Binding a Head-Tail Connector Protein with an Antibody Fv

A largely helical surface that mixes hydrophobic side chains with lysines and arginines poses a double problem: a binder must cover the nonpolar patches without stranding charges away from water. Such a site on the head-tail connector protein was the target for this series of antibody Fv variants. All structures and binding outcomes were predicted by computation, and none came from an assay.

Target sequence: MAETELLDDVKEFMKIDGDEENVTVKSLVMAAKPFIYSKTNYRFDYFKDLEGKPMENAQALLALKMLCLHWYENREPVGSGELIAMSLNSMIIHLQIEYGGFDYAAI

Starting design: VH: QVQLVQSGAEVKKPGSSVKVSCKASGYTFTDHFMHWVRQAPGQGLEWIGVIDPEDGATAYNQKFKGRATITADKSTSTAYMELSSLRSEDTAVYYCARLLYSYDPSVMLFDVWGQGTLVTVSS VL: QIQLTQSPSSLSASVGDRVTITCSASSSINFFYWYQQKPGKAPKAWIYKASNLVSGVPSRFSGSGSGTDYTLTISSLQPEDFATYYCQQDQIPYVTFGGGTKVEIK

Backbone model:
């Protein structure tokens, strides 16, 4: 997924209109990618489809969007962070099972 | 070698403005966000704001919103921070800092800082 | 609006001493860092994600903690370790620093 497409997808998930918060959303995406990598061994911006186009695992994309929304909402006094964290944890566990043994250095 | 070189010290009167520059070298300027942080004499670090040099998008500490303006010039690889309506409590060393983002190791932190620019606000 | 409270604000210790610095957040945080600053110099990144040493940081440094309470420990203080240490958190993209802990060598 191109960086611009990902930004728009995350903004739509977060219900953010316009460009006033683009630094915020870009920063959240930048933090979420290595966070998910460190927890699961899933690396964004690595995988390609059969035509060589960028392709991301669907659960990884959802985990990224949920994480971005979680961090965005937790800048505020009130939220349902416990419920969101439980759903995110389930996604993290599934990604750990699928990618935990993946060897990016294999040729 | 990655380097951030800031403009020289300034002495300003209350009510005026200051514009501090930060010239980047040794890396692709538009690949990293640039942050601004200040430190009053004998005090701790205080974050001012951030710019994405690629498209000029910014975010600010609410304390400085309306007074601080962060810009970037891609053609000279230079970021700027302008602070208006200066007061004596704005006397501080002003730093620019690059945000490092990497998967391996998995990091997101301020890895390179400018040398600092002392701004003194006095009558 | 998360506040970071460092303790102590300063300390004096002898070479070889074990030193512990604390940082407490007003609410739970996700991104936590330590910086070292020597007089007249810009800060240097020291510890990221609470416990990971930046490349080149001596192994006598360690970090720990989660949620609201974090520590930086120097197992055997050396003369080059005198500095001020700052904790930092991110409420992306907004950054907050602690007030600093000055470590002085006796």
């Amino acid at each position: 997924m191109a960086e611009t497409e990902l930004l728009d997808d995350v903004k739509e998930f977060m219900k953010i209109d316009g460009d006033e918060e683009n630094v915020t959303v870009k920063s959240l995406v930048m933090a979420a990618k290595p966070f998910i990598y460190s927890k699961t061994n899933y690396r964004f911006d690595y995988f390609k489809d059969l035509e060589g186009k960028p392709m991301e695992n669907a659960q990884a994309l959802l985990a990224l969007k949920m994480l971005c929304l979680h961090w965005y909402e937790n800048r505020e006094p009130v939220g349902s962070g416990e419920l969101i964290a439980m759903s995110l944890n389930s996604m993290i566990i599934h990604l750990q099972i699928e990618y935990g043994g993946f060897d990016y250095a294999a040729i | 070698q990655v380097q951030l070189v800031q403009s020289g010290a300034e002495v300003k009167k209350p009510g005026s403005s200051v514009k501090v520059s930060c010239k980047a070298s040794g890396y692709t300027f538009t690949d990293h966000f640039m942050h601004w942080v200040r430190q009053a004499p004998g005090q701790g670090l205080e974050w001012i704001g951030v710019i994405d040099p690629e498209d000029g998008a910014t975010a600010y500490n609410q304390k400085f919103k309306g007074r601080a303006t962060i810009t970037a010039d891609k053609s000279t690889s230079t970021a700027y921070m302008e602070l208006s309506s200066l007061r004596s409590e704005d006397t501080a060393v002003y730093y620019c800092a690059r945000l490092l983002y990497s998967y391996d190791p998995s990091v997101m932190l301020f890895d390179v800082w400018g040398q600092g620019t002392l701004v003194t606000v006095s009558s | 609006q998360i506040q970071l409270t460092q303790s102590p604000s300063s300390l004096s210790a002898s070479v070889g001493d074990r030193v512990t610095i604390t940082c407490s957040a007003s609410s739970s945080i996700n991104f936590f860092y330590w910086y070292q600053q020597k007089p007249g110099k810009a800060p240097k990144a020291w510890i990221y994600k609470a416990s990971n040493l930046v490349s080149g940081v001596p192994s006598r440094f360690s970090g720990s903690g989660s949620g609201t309470d974090y520590t930086l420990t120097i197992s055997s203080l050396q003369p080059e370790d005198f500095a001020t240490y700052y904790c930092q958190q991110d409420q992306i993209p907004y950054v907050t620093f602690g007030g600093g802990t000055k470590v002085e060598i006796k």

Numbering runs sequentially along each chain. Binder residues are labelled heavy or light, and the residues they touch belong to the target. The parent means the best design at the time of each trial.

1. Heavy phenylalanine 33 to valine altered a CDR-H1 ring that lay against target Lys26, Ser27 and Met30. Predicted affinity fell sharply, and the parent was kept. No reliable binding pose emerged, but valine was probably too short to cover the same stretch of helix.

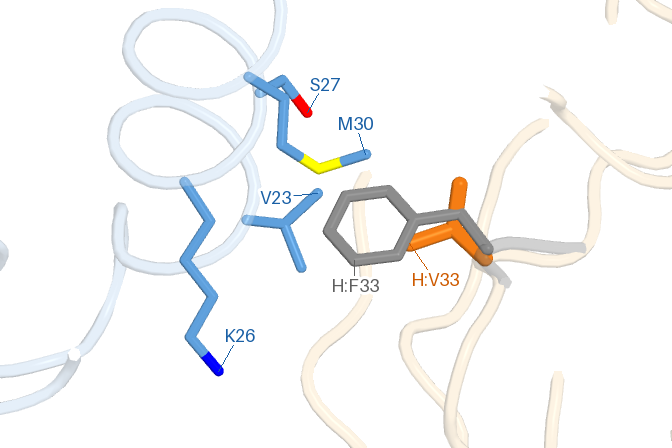
Heavy phenylalanine 33 (gray) to valine (orange), overlaid on the parent's pose, with target Val23, Lys26, Ser27 and Met30 in blue. The close-ups each come from a single predicted structure, whose polar contacts are dashed; only those that persist from model to model count as bonds in the text.

2. Light phenylalanine 31 to lysine was paired with light proline 93 to glutamine. The ring had touched Ala31 and Trp71, and the proline Thr24. Predicted binding was far weaker, so neither was retained. The complex could not be modelled with confidence. A charge on a nonpolar patch was a plausible cause, although the two effects were not separated.

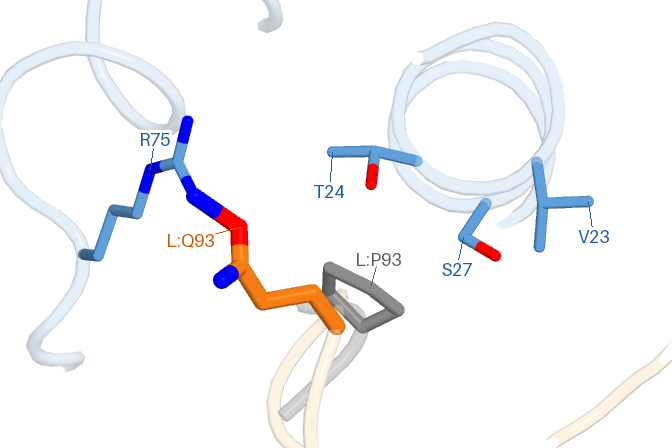
Light proline 93 to glutamine, with target Val23, Thr24, Ser27 and Arg75.

3. Heavy aspartate 52 to proline came with heavy tyrosine 103 to threonine. The aspartate had formed a salt bridge with Lys26, while the tyrosine had contacted Lys33, Pro34, Tyr37, Arg43 and Phe44, hydrogen-bonding to the Phe44 backbone. The pair was predicted to be strongly deleterious and was dropped. With no dependable pose, lost charge pairing, a distorted loop and reduced packing all remained possible explanations.

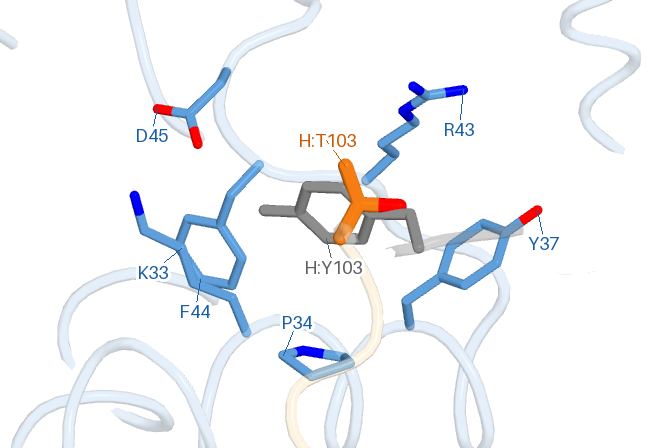
Heavy tyrosine 103 to threonine, overlaid on the parent's pose, with target Lys33, Pro34, Tyr37, Arg43 and Phe44.

4. Heavy leucine 100 to tyrosine accompanied light glutamine 91 to asparagine. The leucine had made no lasting target contact, and the glutamine had rested on Arg75. Predicted affinity rose, and this variant became the parent. Light Asn91 added a hydrogen bond to the Arg75 backbone, while heavy Tyr100 found no steady partner. Elsewhere, heavy Val50 met Val23, heavy Asp55 bonded to Asn22 and heavy Asp104 paired with Arg43, though some packing on Pro34 and Trp71 was lost. Either replacement may have helped the loops settle differently.

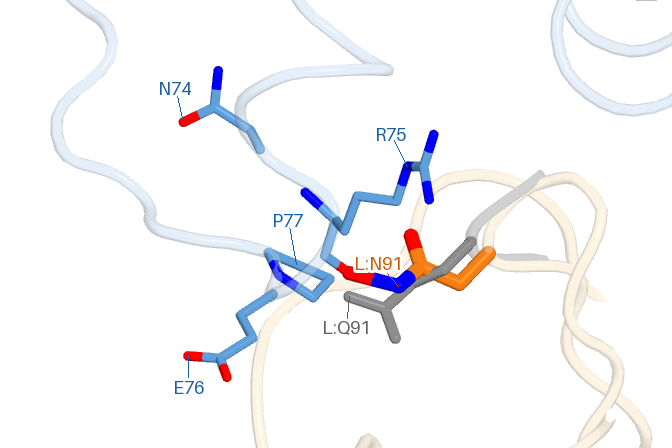
Light glutamine 91 to asparagine, with target Asn74, Arg75, Glu76 and Pro77.

5. Heavy aspartate 55 to isoleucine changed a CDR-H2 residue that hydrogen-bonded to Asn22 and formed a salt bridge with Lys26. Predicted binding was much weaker, and the parent stood. Isoleucine only grazed Asn22, and the bridge from heavy Asp104 to Arg43 also disappeared. New packing elsewhere apparently could not make up for a missing carboxylate beside Lys26.

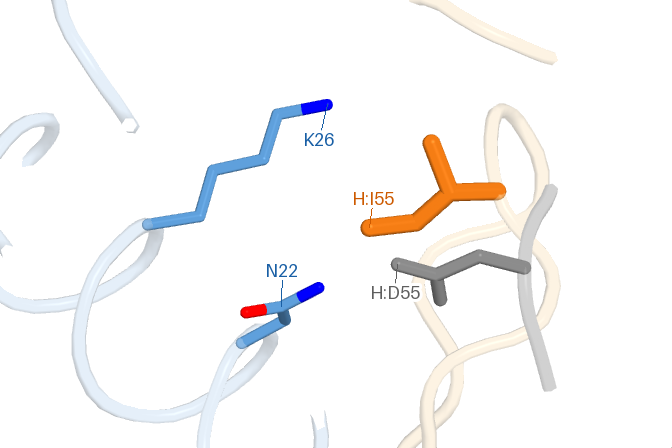
Heavy aspartate 55 to isoleucine, with target Asn22 and Lys26.

6. This trial combined heavy alanine 57 to valine, light serine 27 to methionine and light asparagine 30 to histidine. The alanine had touched Asn22 and Val23, the serine nothing consistently, and the asparagine Trp71 only faintly. The set was predicted to be neutral and was not adopted. Valine kept the alanine's contacts, methionine brushed Arg75 to Pro77, and histidine packed against and hydrogen-bonded to Trp71. Losses may have offset these gains, since heavy Asp55 released Asn22 and light Ile92 left Trp71.

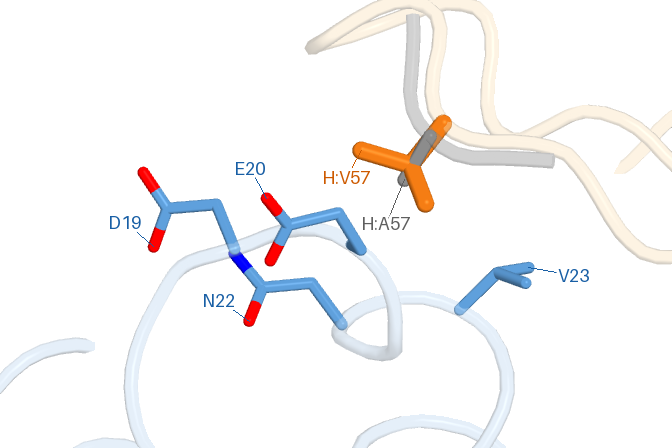
Heavy alanine 57 to valine, with target Asp19, Glu20, Asn22 and Val23.

7. Heavy alanine 57 to valine, beside Asn22 and Val23, returned with light asparagine 91 to leucine, at the residue bonded to the Arg75 backbone. Predicted affinity fell, leaving the parent in place. Valine touched only Val23, leucine had no stable contact, and heavy Asp55 lost its bond to Asn22. Leucine's inability to form a side-chain hydrogen bond may have contributed.

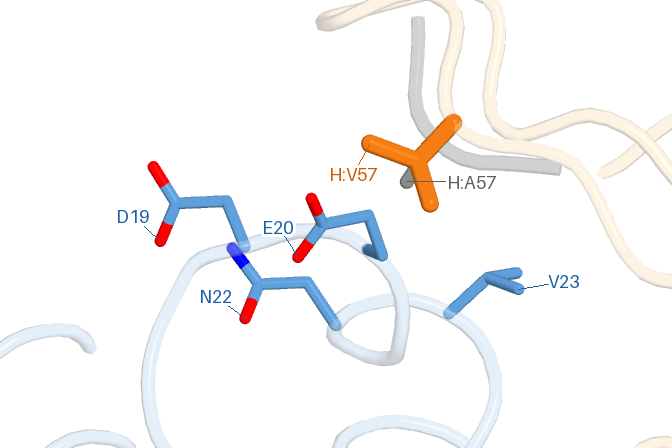
Heavy alanine 57 to valine, shown with target Asp19, Glu20, Asn22 and Val23.

8. Heavy alanine 57 to tyrosine, heavy tyrosine 103 to leucine and light serine 27 to tryptophan were made together. The alanine had contacted Asn22 and Val23; the tyrosine Lys33, Tyr37, Arg43 and Phe44; and the serine nothing steadily. Predicted binding was essentially unchanged, so the parent remained. Heavy Tyr57 reached Asp19, Glu20 and Asn22, heavy Leu103 covered Lys33, Pro34 and Phe44, and light Trp27 touched Glu76 and bonded to the Arg75 backbone. Reduced packing around Val23 perhaps cancelled the additions.

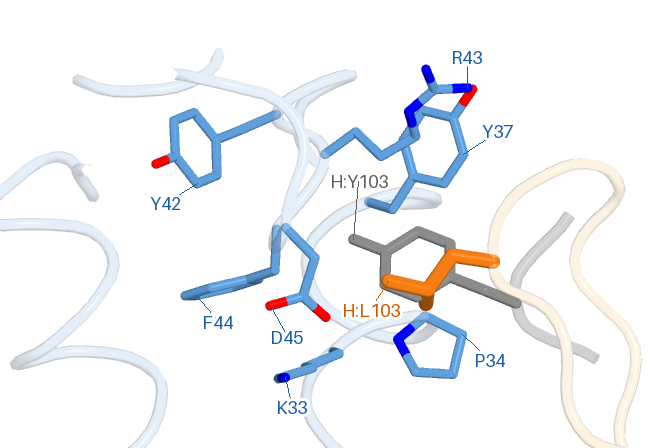
Heavy tyrosine 103 to leucine, with target Lys33, Pro34, Tyr37, Arg43 and Phe44.

9. Heavy phenylalanine 33 to tyrosine joined light asparagine 30 to isoleucine and light asparagine 91 to histidine. The ring had spanned Val23, Lys26, Ser27 and Met30, while the asparagines had respectively grazed Trp71 and bonded to Arg75. Predicted affinity fell steeply, and all were discarded. Isoleucine met Trp71, histidine touched Asn74 and Arg75 without the backbone bond, and tyrosine retained only Val23 and Met30. The added hydroxyl may have fitted poorly against the helix, but it was not tested alone.

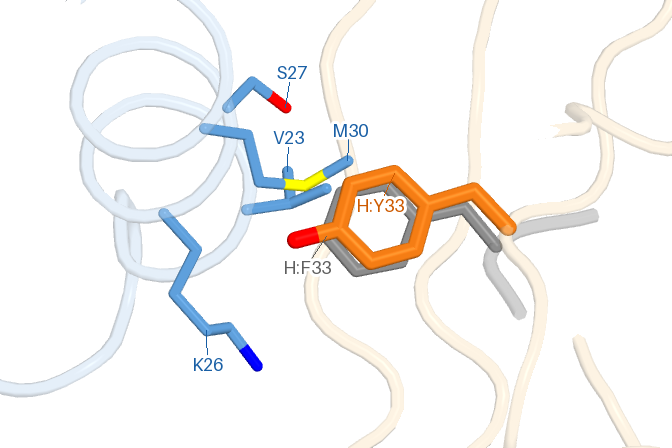
Heavy phenylalanine 33 to tyrosine, with target Val23, Lys26, Ser27 and Met30.

10. Heavy tyrosine 103 to leucine was next made alone, replacing the CDR-H3 ring that touched Lys33, Tyr37, Arg43 and Phe44 and bonded to the Phe44 backbone. It was predicted to be neutral and was not carried forward. Leucine lay against Lys33, Pro34, Phe44 and Asp45 without that bond, suggesting that a sizeable hydrophobic side chain sufficed here.

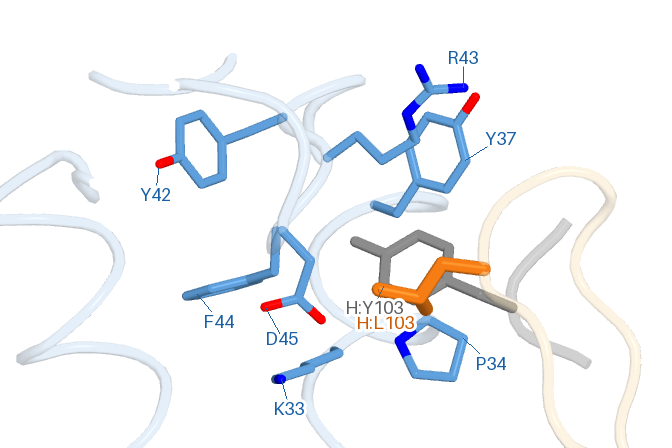
Heavy tyrosine 103 to leucine, with target Lys33, Pro34, Tyr37 and Tyr42 to Asp45.

11. The replacements were heavy alanine 57 to asparagine, heavy aspartate 104 to glycine and light asparagine 91 to lysine. The old residues had, respectively, touched Asn22 and Val23, formed a salt bridge with Arg43, and bonded to Arg75. Predicted binding was weaker, and the parent was kept. Heavy Asn57 bonded to the Asp19 backbone and light Lys91 to the Asn74 backbone, while glycine scarcely reached Tyr37. Losing an acid and adding a base, each near an arginine, plausibly worsened the charge match.

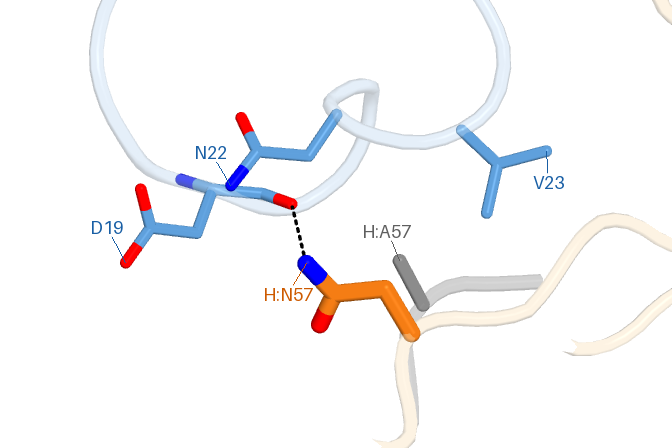
Heavy alanine 57 to asparagine, with target Asp19, Asn22 and Val23.

12. Heavy alanine 57 to serine modified the methyl group resting on Asn22 and Val23. The replacement was predicted to be beneficial and entered the parent. Serine preserved both contacts and hydrogen-bonded to the Val23 backbone. It was probably small enough to add a polar interaction without disturbing its neighbours.

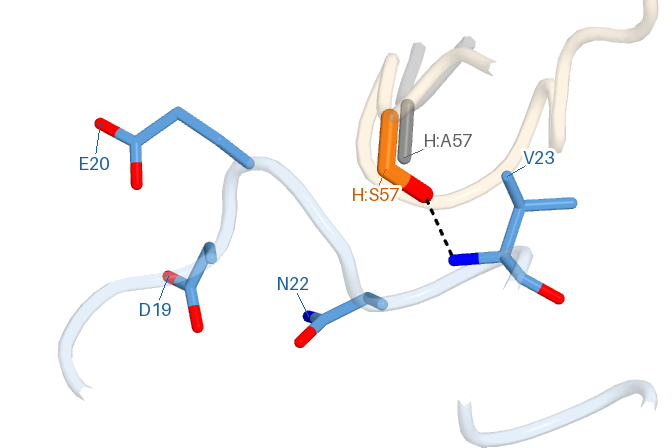
Heavy alanine 57 to serine, with target Asp19, Glu20, Asn22 and Val23.

13. The light chain received asparagine 30 to phenylalanine, asparagine 91 to glutamine and isoleucine 92 to proline. In the current parent, light Asn30 touched Pro77 and Val78 and bonded to the Val78 and Gly79 backbones. Light Asn91 bonded to Arg75, and light Ile92 contacted Ser27, Leu28, Ala31 and Trp71. Predicted binding was stronger, and all three were carried forward. Phenylalanine lay against Trp71 and Pro77, the restored glutamine packed against Arg75 and kept the backbone bond, and proline touched only Ser27. Aromatic packing or a stiffer CDR-L3 may have helped, but no single replacement could be credited.

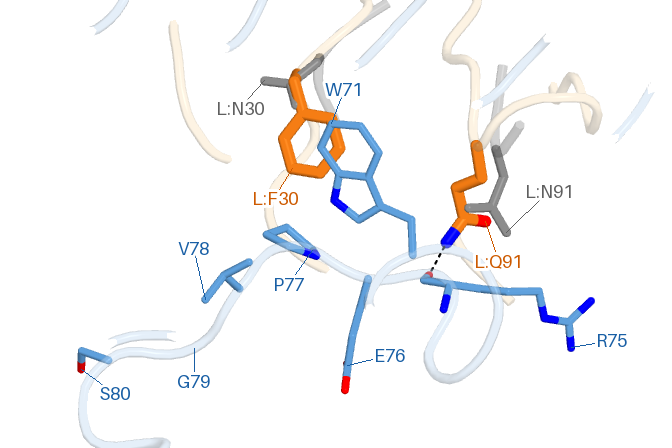
Light asparagine 30 to phenylalanine and light asparagine 91 to glutamine, with target Trp71 and Arg75 to Ser80.

14. Heavy alanine 59 to methionine was combined with light phenylalanine 30 to valine and light proline 93 to glutamine. The alanine had skimmed Val23 and Thr24, the ring had covered Trp71 and Pro77, and the proline had touched Thr24. Predicted affinity fell, so the parent stayed. Methionine reached Thr24, valine Phe35 and Trp71, and glutamine Thr24 and Leu28. These contacts did not clearly explain the decline.

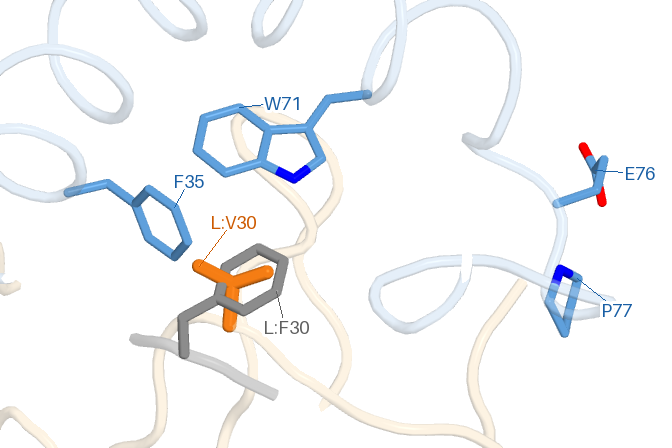
Light phenylalanine 30 to valine, with target Phe35, Trp71, Glu76 and Pro77.

15. Heavy tyrosine 101 to valine, heavy serine 106 to valine and light phenylalanine 30 to asparagine were tried together. The tyrosine had packed against Met30 and bonded to its backbone, the serine had brushed Pro34, and the phenylalanine had contacted Trp71 and Pro77. The combination was predicted to be deleterious and was set aside. Heavy Val101 touched Met30 without the bond, heavy Val106 met Pro34 and Tyr37, and light Asn30 touched Phe35. Heavy Tyr103 also lost Arg43 and Phe44, so the cost may have reflected both the missing rings and a shifted CDR-H3.

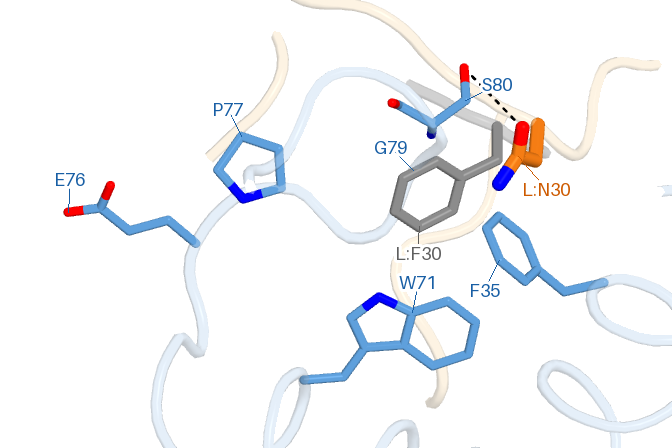
Light phenylalanine 30 to asparagine, with target Phe35, Trp71, Glu76 and Pro77.

The best design overall came from trial 13, with a confidently modelled interface and far stronger predicted binding than the start. It carried heavy Ser57, heavy Tyr100, light Phe30 and light Pro92, with light position 91 back at glutamine.

Final design: VH: QVQLVQSGAEVKKPGSSVKVSCKASGYTFTDHFMHWVRQAPGQGLEWIGVIDPEDGSTAYNQKFKGRATITADKSTSTAYMELSSLRSEDTAVYYCARLYYSYDPSVMLFDVWGQGTLVTVSS VL: QIQLTQSPSSLSASVGDRVTITCSASSSIFFFYWYQQKPGKAPKAWIYKASNLVSGVPSRFSGSGSGTDYTLTISSLQPEDFATYYCQQDQPPYVTFGGGTKVEIK

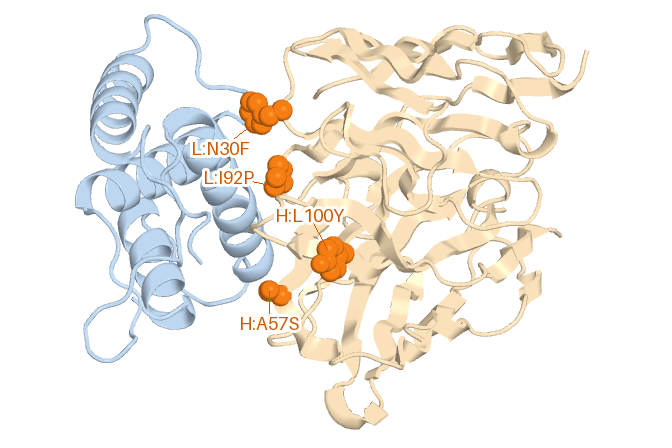
The final complex, with the target pale blue, the binder pale orange and side chains that differ from the start as orange spheres.

On the target helix, the predictions favored phenylalanine at heavy 33 across Val23, Lys26, Ser27 and Met30, acids at heavy 52 and 55 facing Lys26, and a small hydrogen-bonding residue at heavy 57. Single replacements supported heavy Phe33, Asp55 and Ser57 most directly, and showed that heavy 103 accepted either tyrosine or leucine.

Less directly, they favored tyrosine at heavy 101 on Met30, an acid at heavy 104 beside Arg43, aromatic rings at light 30 and 31 near Trp71 and Ala31, prolines at light 92 and 93, and an amide at light 91 for the Arg75 backbone. They argued against shrinking heavy Phe33, removing the acids around Lys26, or adding bulk merely to collect more contacts.